The target is a DUF2124 domain-containing protein.

Target sequence: MKFVSKKDALSGILNPFRELVRDSKKITFIGSVGFCTPFAELMAYVIRGTKKEMVYIAGLDAEHAREIISDTHGMRLGEETDPHADTIVLLGGLAMPKIGVDVADMKKLIEELTGGDGLIIGSCFMGIFERSGWYEHINFDYVLNSIIDNELWKR

Starting minibinder sequence: SAQAVIERMERLVDRYNELVDELDDVFRNTDDEEESMRIKLQAEDVQRDMFRLAAHAADNRIVTPSQDLSLQKMILAAVFRYVRVMENN

Structure prediction before any mutation:
């Protein structure tokens, strides 16, 4: 992976994300239970006016994939739907050791969902995909990596 | 008002940090999967509320760009604590 840019805060994830998926027609987000879902909803919110279809899978559970839909308060998960898509967004919670997702199984799922030909985006914190060895198995086209920057100032 | 948004965000962050502390305690003491899952789902709800509040305030220009950046930094600091607890088990 090669460095492209660094930007502050959540806008530093969301603005590049909007550009990366500009030509996507259908996006399937894959994440862990309890942490990743609000991120997928937020990313979907940023592109809500673009008529793209959006889907969420928890872990490897593609049989219970849920549509991501708009309501009066933002994005939420809706009914079960078909998760095949031209774009996959993997959320970094999947790569945490306690979650226990086998990366080889995830690679197979991604290939099935895209027919082997899709845009693969990762979004993670603190380099978890690289540190967990996922770069050796998943051919990410892009990774949005969120880090904390700190400044020390002296008089 | 911008002040009301900031105060609500502070309360959400405080609640989120309490849930993260509880999760860390469960991991250290018992590692009870049912209890940790319940806490994770409660934290997910608070995380969603933080994101929705910040997005609403920015989209409706209730907050300035500088205030929006401050809200985003509060959210990220809280979320990074969660990530570290999950990584350290």
């Amino acid at each position: 992976m090669k460095f492209v840019s660094k930007k502050d805060a959540l806008s530093g994830i969301l603005n590049p994300f909007r550009e990366l998926v500009r030509d996507s027609k259908k996006i399937t987000f894959i994440g862990s239970v309890g942490f990743c879902t609000p991120f997928a909803e937020l990313m979907a919110y940023v592109i809500r006016g673009t008529k793209k279809e959006m889907v969420y899978i928890a872990g490897l559970d593609a049989e219970h994939a849920r549509e991501i839909i708009s309501d009066t308060h933002g994005m939420r998960l809706g009914e079960e739907t078909d998760p095949h898509a031209d774009t996959i967004v993997l959320l970094g919670g999947l790569a945490m050791p306690k979650i226990g997702v086998d990366v080889a199984d995830m690679k197979k799922l991604i290939e099935e969902l895209t027919g082997g030909d899709g845009l693969i985006i990762g979004s993670c914190f603190m380099g978890i995909f690289e540190r967990s060895g996922w770069y050796e198995h998943i051919n990410f086209d892009y990774v949005l990596n969120s880090i904390i920057d700190n400044e020390l100032w002296k008089r | 008002s911008a002040q009301a948004v900031i105060e609500r965000m502070e309360r959400l962050v405080d609640r989120y940090n309490e849930l993260v502390d509880e999760l860390d305690d469960v991991f250290r003491n018992t590692d009870d999967e049912e209890e940790s899952m319940r806490i994770k789902l409660q934290a997910e709800d608070v995380q969603r509320d933080m994101f929705r509040l910040a997005a609403h305030a920015a989209d409706n220009r209730i907050v300035t760009p500088s205030q929006d950046l401050s809200l985003q930094k509060m959210i990220l600091a809280a979320v990074f604590r969660y990530v570290r607890v999950m990584e350290n088990n």

All structures and binding outcomes described here come from computation, and none has been measured.

## Round 1: Q72M

Problem: The starting design is the current lead. What happens when Q72M puts methionine in place of a glutamine in the binder's third helix?

Solution: Predicted affinity is much lower, and the change is dropped. Binder Gln72 rests against target Ala9 and Leu10, and hydrogen-bonds to the backbone of Leu10 and Ser11 and to the Ser11 side chain. Methionine keeps only the Leu10 contact, and binder Phe80 and Val83 also lose some packing. The likely cause is that methionine, though similar in size, has no amide to make those bonds.

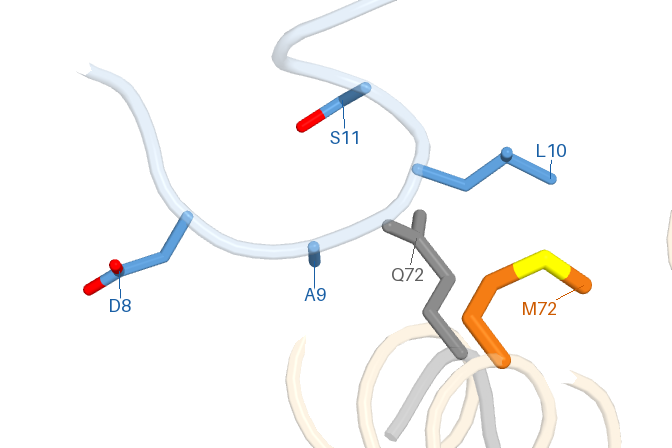
Q72M beside target Ala9, Leu10 and Ser11, with the old side chain gray, the new one orange and target residues blue. These views use one predicted model apiece and draw its polar contacts as dashes; the text counts only contacts that most of the models share.

## Round 2: E87I

Problem: Near the end of the binder's third helix, E87I trades a charged side chain for a branched hydrocarbon. How does the design respond?

Solution: It comes out ahead in the prediction and becomes the current lead. Binder Glu87 touches target Ile128 and forms a salt bridge with Arg131. Isoleucine gives up the bridge but lies against both Met126 and Ile128, nonpolar neighbors that may suit it better than they suit a carboxylate.

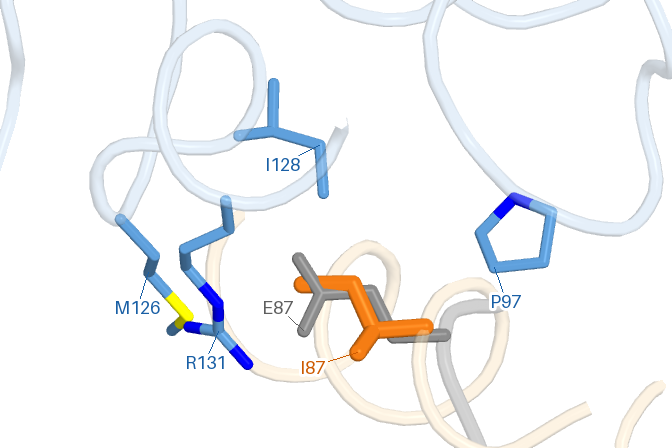
E87I with target Met126, Ile128 and Arg131.

## Round 3: L41F

Problem: What does L41F, a larger, aromatic residue in the binder's second helix, do to the modelled interface?

Solution: The prediction is essentially unchanged, so Leu41 stays. The leucine only grazes target Val33 and Gly34. Phenylalanine settles against Val33, but this peripheral contact appears to add little.

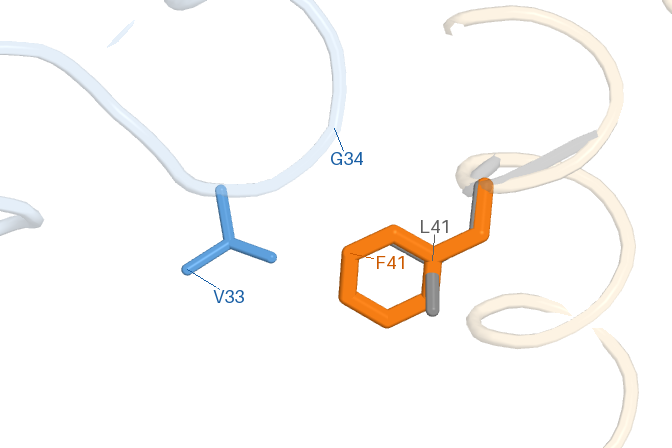
L41F next to target Val33 and Gly34.

## Round 4: E44A

Problem: E44A trims a glutamate in the binder's second helix to alanine. Which way does predicted affinity move?

Solution: Predicted affinity is higher, and E44A is carried forward. Binder Glu44 hydrogen-bonds to the backbone of target Gly34 and sits against Gly34 and Pro38. Alanine loses the bond yet still touches both residues. Plausibly, shielding a negative charge from water here costs more than one hydrogen bond repays.

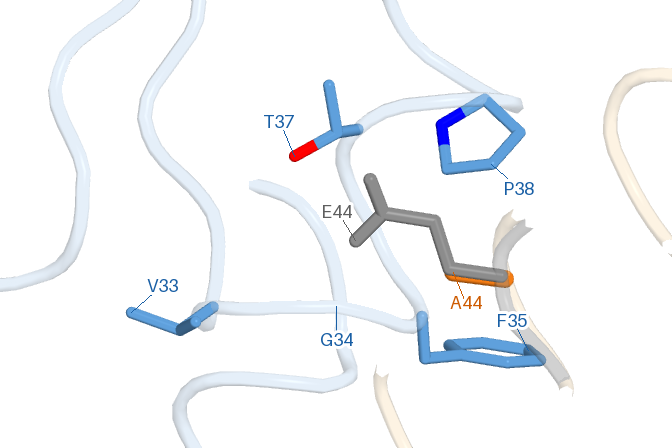
E44A facing target Gly34, Phe35 and Pro38.

## Round 5: I87V

Problem: I87V shortens the binder's side chain at position 87 by one carbon. Does that matter?

Solution: The two designs are about level in silico, and the current lead keeps Ile87. In this comparison isoleucine contacts target Met126, Ile128 and Arg131, while valine merely brushes Pro97, Ile128 and Arg131. Since looser packing costs so little, the gain from E87I may owe more to removing glutamate than to a close fit.

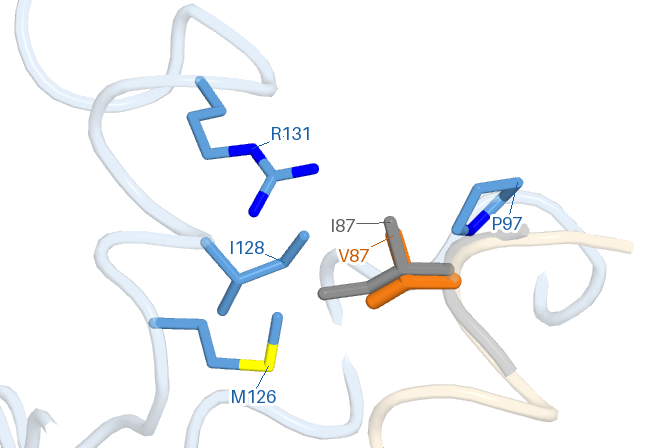
I87V among target Pro97, Met126, Ile128 and Arg131.

## Round 6: Q47L

Problem: How does the binder fare when Q47L replaces an amide in its second helix with a nonpolar side chain?

Solution: The modelled interface improves, and Q47L joins the current lead. Binder Gln47 lies against target Phe35 and Pro38 and hydrogen-bonds to the Phe35 backbone. Leucine keeps both packing partners and also reaches Phe39. A better match to this aromatic patch seems to outweigh losing the bond and the contact between binder Val83 and target Phe35.

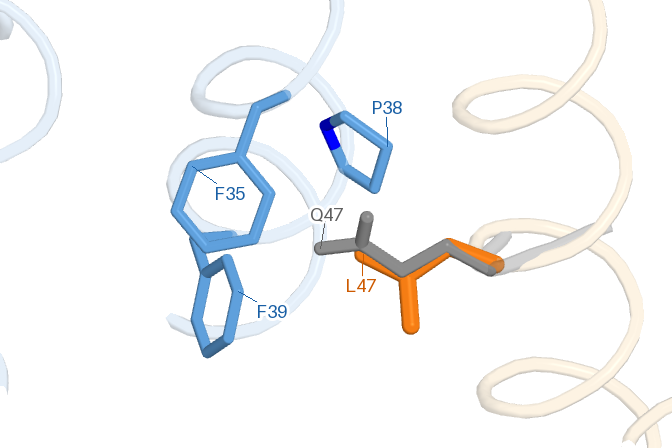
Q47L with target Phe35, Pro38 and Phe39.

## Round 7: A44P/F51G/N89E

Problem: A44P/F51G/N89E puts proline and glycine in the binder's second helix and glutamate at its C terminus. What is the combined effect?

Solution: The variant falls far behind in the prediction and is set aside. Binder Phe51 nestles among target Leu10, Pro38, Phe39 and Leu42, whereas glycine makes no lasting contact. Binder Pro44 still touches target Gly34 and Pro38, and the backbone of binder Glu89 bonds to target Lys98, which asparagine only skims. Elsewhere, losses include the salt bridge from binder Asp31 to that lysine.

Removing the aromatic ring is a likely cause, but proline and glycine both tend to destabilize helices, and the effects cannot be separated here.

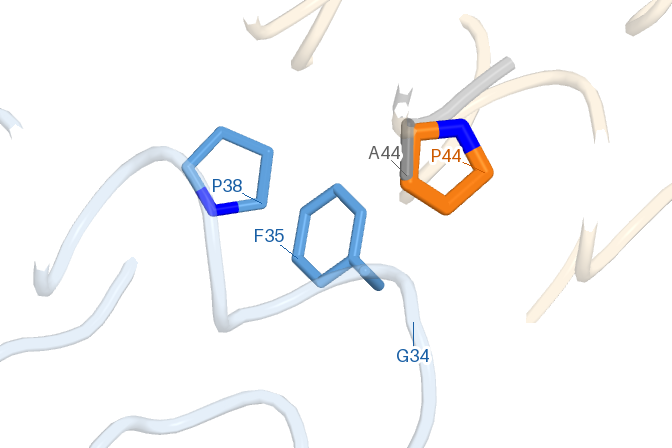
The A44P change beside target Gly34, Phe35 and Pro38.

## Round 8: A44Q/A54L/A55T

Problem: What follows when A44Q/A54L/A55T enlarges three alanines along the binder's second helix?

Solution: This design outperforms the current lead in silico, and all three changes are kept. Binder Gln44 retains alanine's contacts with target Gly34 and Pro38 and adds hydrogen bonds to the Gly34 and Phe35 backbone. Binder Leu54 lightly touches target Leu10, where alanine has no stable contact, and binder Thr55 meets target Tyr45 as alanine does. Binder Lys40 also gains a contact with target Gly34.

Glutamine offers hydrogen bonding without glutamate's charge, which would fit round 4, but no single change can be given the credit.

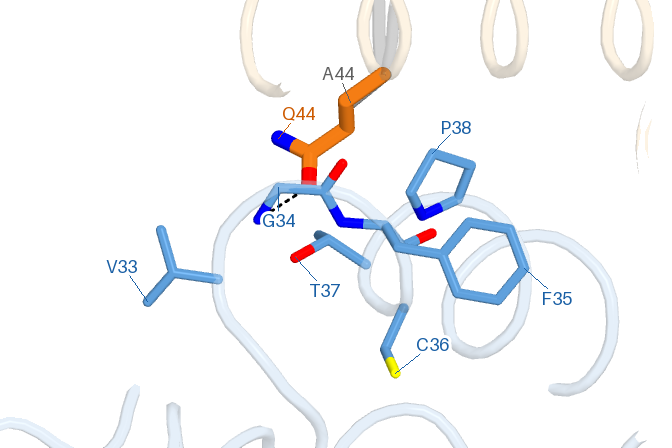
The A44Q change along the target stretch from Val33 to Pro38.

## Round 9: Q44S/R48V/F51L

Problem: Q44S/R48V/F51L makes three side chains in the same binder helix smaller. Where does this variant rank?

Solution: It ranks far below the current lead in the prediction, and none of the changes stays. Binder Ser44 holds on to target Gly34 but loses the Phe35 bond and the Pro38 contact. Binder Val48 still touches target Pro38 but lacks arginine's salt bridge to Glu41. Binder Leu51 keeps target Pro38, Phe39 and Leu42 while losing Leu10. The shorter side chains apparently cover too little of the site, though each one's share is unknown.

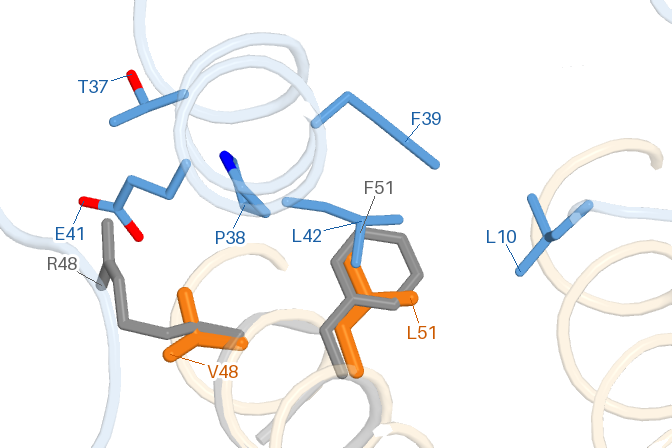
R48V and F51L with target Leu10, Pro38, Phe39, Glu41 and Leu42.

## Round 10: F51L

Problem: What does F51L do when it is the only change to the binder?

Solution: Predicted affinity is much lower, so Phe51 remains. Leucine now contacts target Glu41 and Leu42, leaving the ring's other partners, Leu10, Pro38 and Phe39. Its contacts differ from those in round 9, but it misses Leu10 both times. Being hydrophobic seems insufficient here, and spanning the patch probably takes the breadth of a ring.

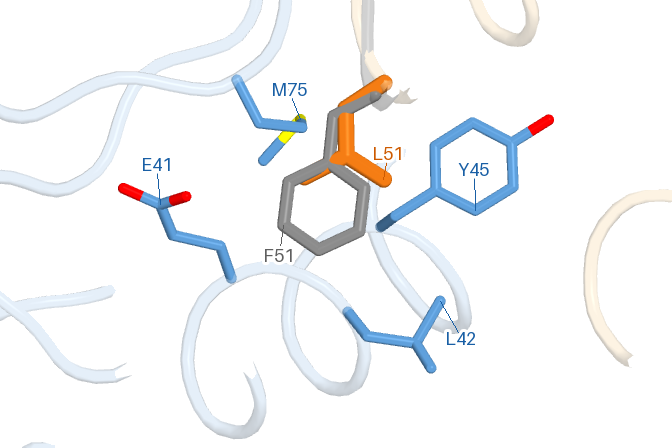
F51L near target Glu41, Leu42, Tyr45 and Met75, with the old binder overlaid on the new pose.

## Round 11: L41N

Problem: L41N places a small polar residue in the binder's second helix. How does the prediction respond?

Solution: It hardly moves, and the change is not adopted. Asparagine, like leucine, makes only glancing contact with target Val33 and Gly34. With aliphatic, aromatic and polar residues all faring alike, binder position 41 appears to contribute little.

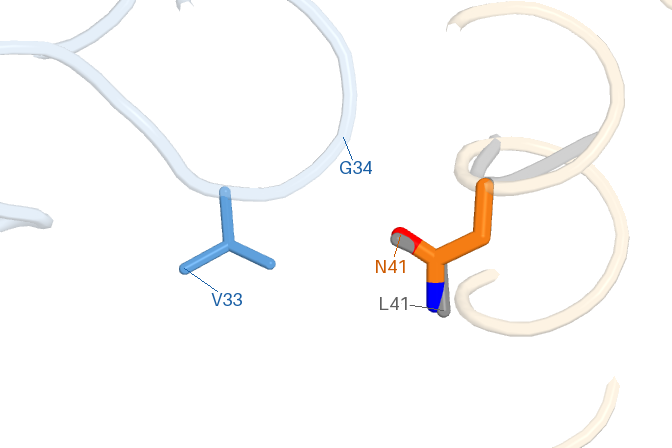
L41N beside target Val33 and Gly34.

## Round 12: R48P

Problem: What is the effect of R48P, midway along the binder's second helix?

Solution: The modelled interface deteriorates sharply, and arginine is retained. Binder Arg48 lies across target Pro38 and Glu41 and pairs with the glutamate's charge. Proline only grazes target His73. The binder shifts, losing contacts with target Val33 and Gly34, including a hydrogen bond from its own Gln44. Both the missing salt bridge and proline's tendency to distort a helix could contribute.

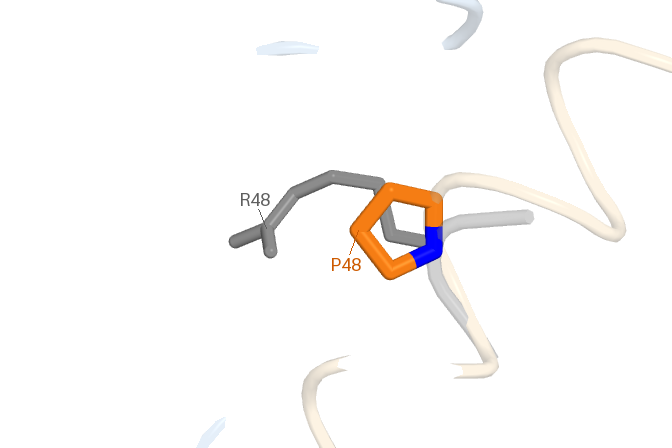
R48P with the old binder overlaid on the new pose and no target residue near enough to draw.

## Round 13: V79L

Problem: V79L adds one carbon to a nonpolar side chain in the binder's third helix. How does it compare with the current lead?

Solution: It underperforms by a wide margin in silico and is discarded. Binder Val79 fits against target Phe35, Phe39 and Phe125. Leucine contacts Pro38 and Phe39 instead, with the binder in a different pose. This suggests that the space among the three rings suits compact valine and cannot take a longer side chain without rearrangement.

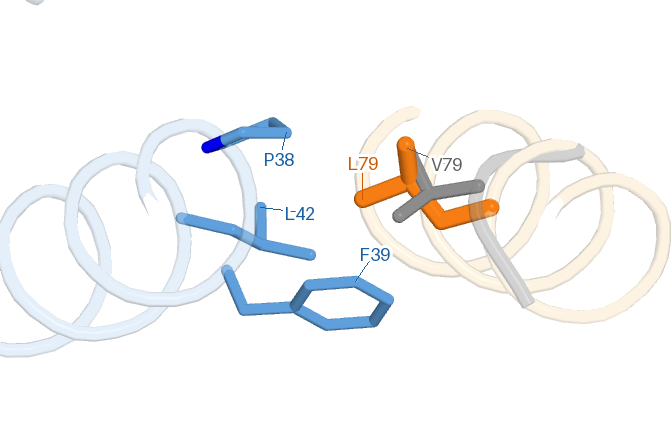
V79L near target Pro38, Phe39 and Leu42, with the old binder superimposed on the new pose.

## Round 14: R48W/F51N/T55E

Problem: R48W/F51N/T55E brings an indole, an amide and an acid into the binder's second helix. What results?

Solution: Predicted affinity is far lower, and the current lead stands. There, binder Arg48 pairs with target Glu41, binder Phe51 covers the nonpolar patch around target Phe39, and binder Thr55 touches target Tyr45. The variant cannot be placed reliably on the target, so its contacts offer no explanation. The outcome agrees with earlier replacements at positions 48 and 51 without singling out a change.

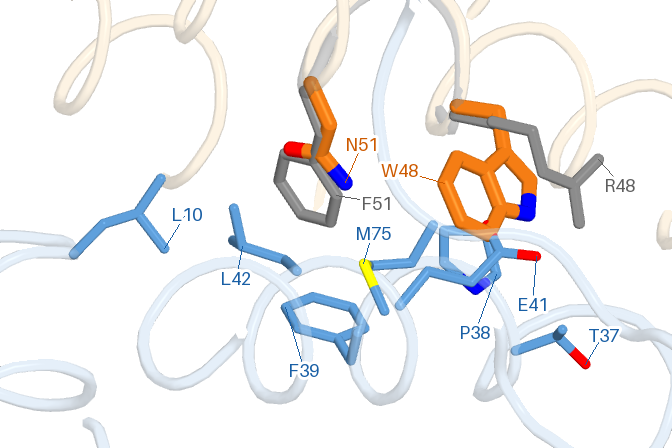
R48W and F51N near target Pro38, Phe39, Glu41 and Leu42, with the variant overlaid on the earlier design's pose.

## Round 15: T55P/Y82R/V83I

Problem: How does the binder take T55P/Y82R/V83I, with one change in its second helix and two in its third?

Solution: The prediction is roughly a tie, and the changes are not carried forward. Binder Pro55 preserves the contact with target Tyr45. Binder Arg82 lies against target Phe35, as tyrosine does, and adds a hydrogen bond to the Gly34 backbone. Binder Ile83 adds target Phe35 to valine's partners, Met96, Phe125 and Met126.

Binder Arg52 also gains a salt bridge to target Asp71, while binder Phe27, Leu47 and Phe51 lose touch with target Lys98, Phe35 and Leu10, respectively. Gains and losses may cancel, so the individual changes need not be neutral.

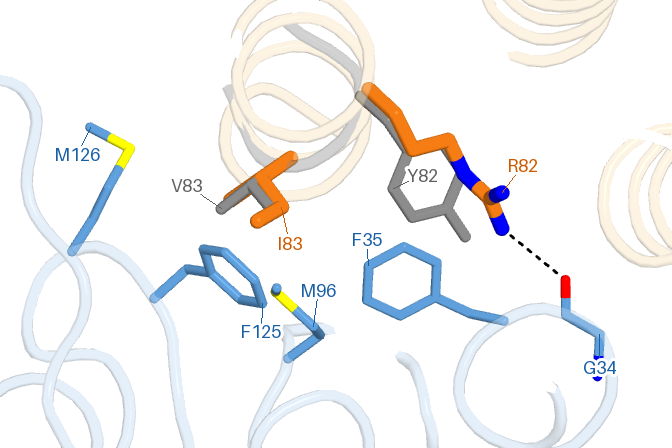
Y82R and V83I with target Gly34, Phe35, Met96, Phe125 and Met126.

## Round 16: Y82Q

Problem: What happens when Y82Q alone exchanges a ring in the binder's third helix for an amide?

Solution: The variant comes out far behind in the prediction, so Tyr82 stays. Tyrosine rests on target Phe35, but the glutamine variant has no dependable pose from which to read contacts. Perhaps a ring or arginine's long, flat-ended side chain can cover Phe35 while glutamine cannot, although arginine appears only alongside other changes.

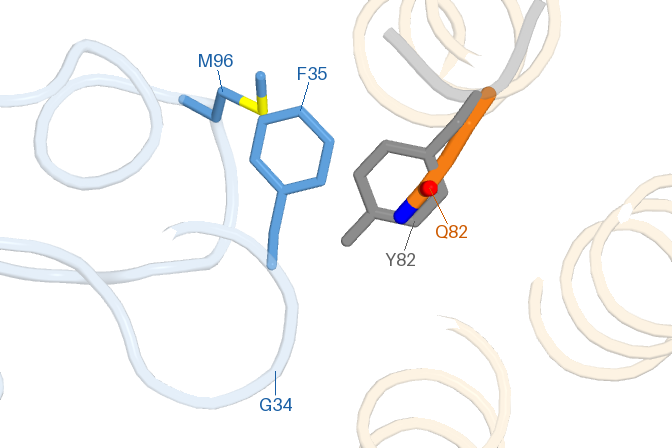
Y82Q near target Gly34, Phe35 and Met96, with the variant superimposed on the earlier design's pose.

## What the predictions favor

The best design overall is the one from round 8. It differs from the start by E44Q/Q47L/A54L/A55T/E87I, has much higher predicted affinity, and forms a confidently modelled interface.

Final sequence: SAQAVIERMERLVDRYNELVDELDDVFRNTDDEEESMRIKLQAQDVLRDMFRLLTHAADNRIVTPSQDLSLQKMILAAVFRYVRVMINN

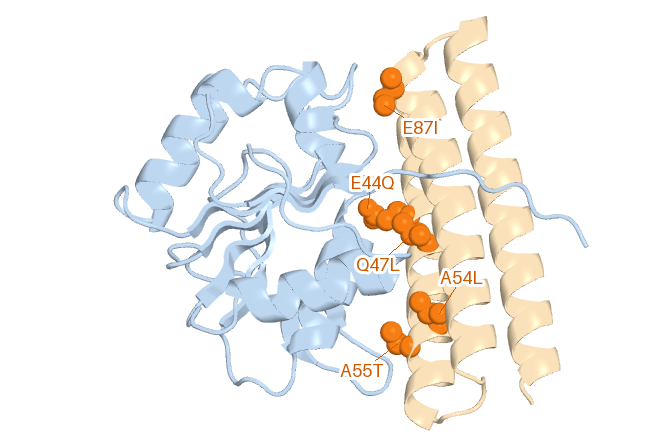
The final complex, with the target pale blue, the binder pale orange and side chains that differ from the start shown as orange spheres.

The predictions favor a binder whose second and third helices cover the target's nonpolar surface around Leu10, Phe35, Pro38, Phe39 and Phe125. On the binder, that means leucine at 47, phenylalanine at 51, compact valine at 79 and a large residue such as tyrosine at 82. Binder Phe80, which is never varied, and Val83 extend the packing over target Phe125 and Met126, while either isoleucine or valine serves at binder position 87.

Around this core, the favored polar residues have specific partners. Binder Gln72 bonds to target Leu10 and Ser11, and binder Arg48 pairs with target Glu41. At binder position 44, alanine is preferred to glutamate, and the best design has a neutral glutamine that reaches the target backbone. Binder position 41 accepts varied chemistry.

The predictions disfavor binders with glutamate at 44 or 87, proline at 48, smaller side chains at 51, methionine at 72, leucine at 79 or glutamine at 82. Within the core, shape appears to matter as much as hydrophobicity, since even a conservative exchange can sharply lower predicted affinity.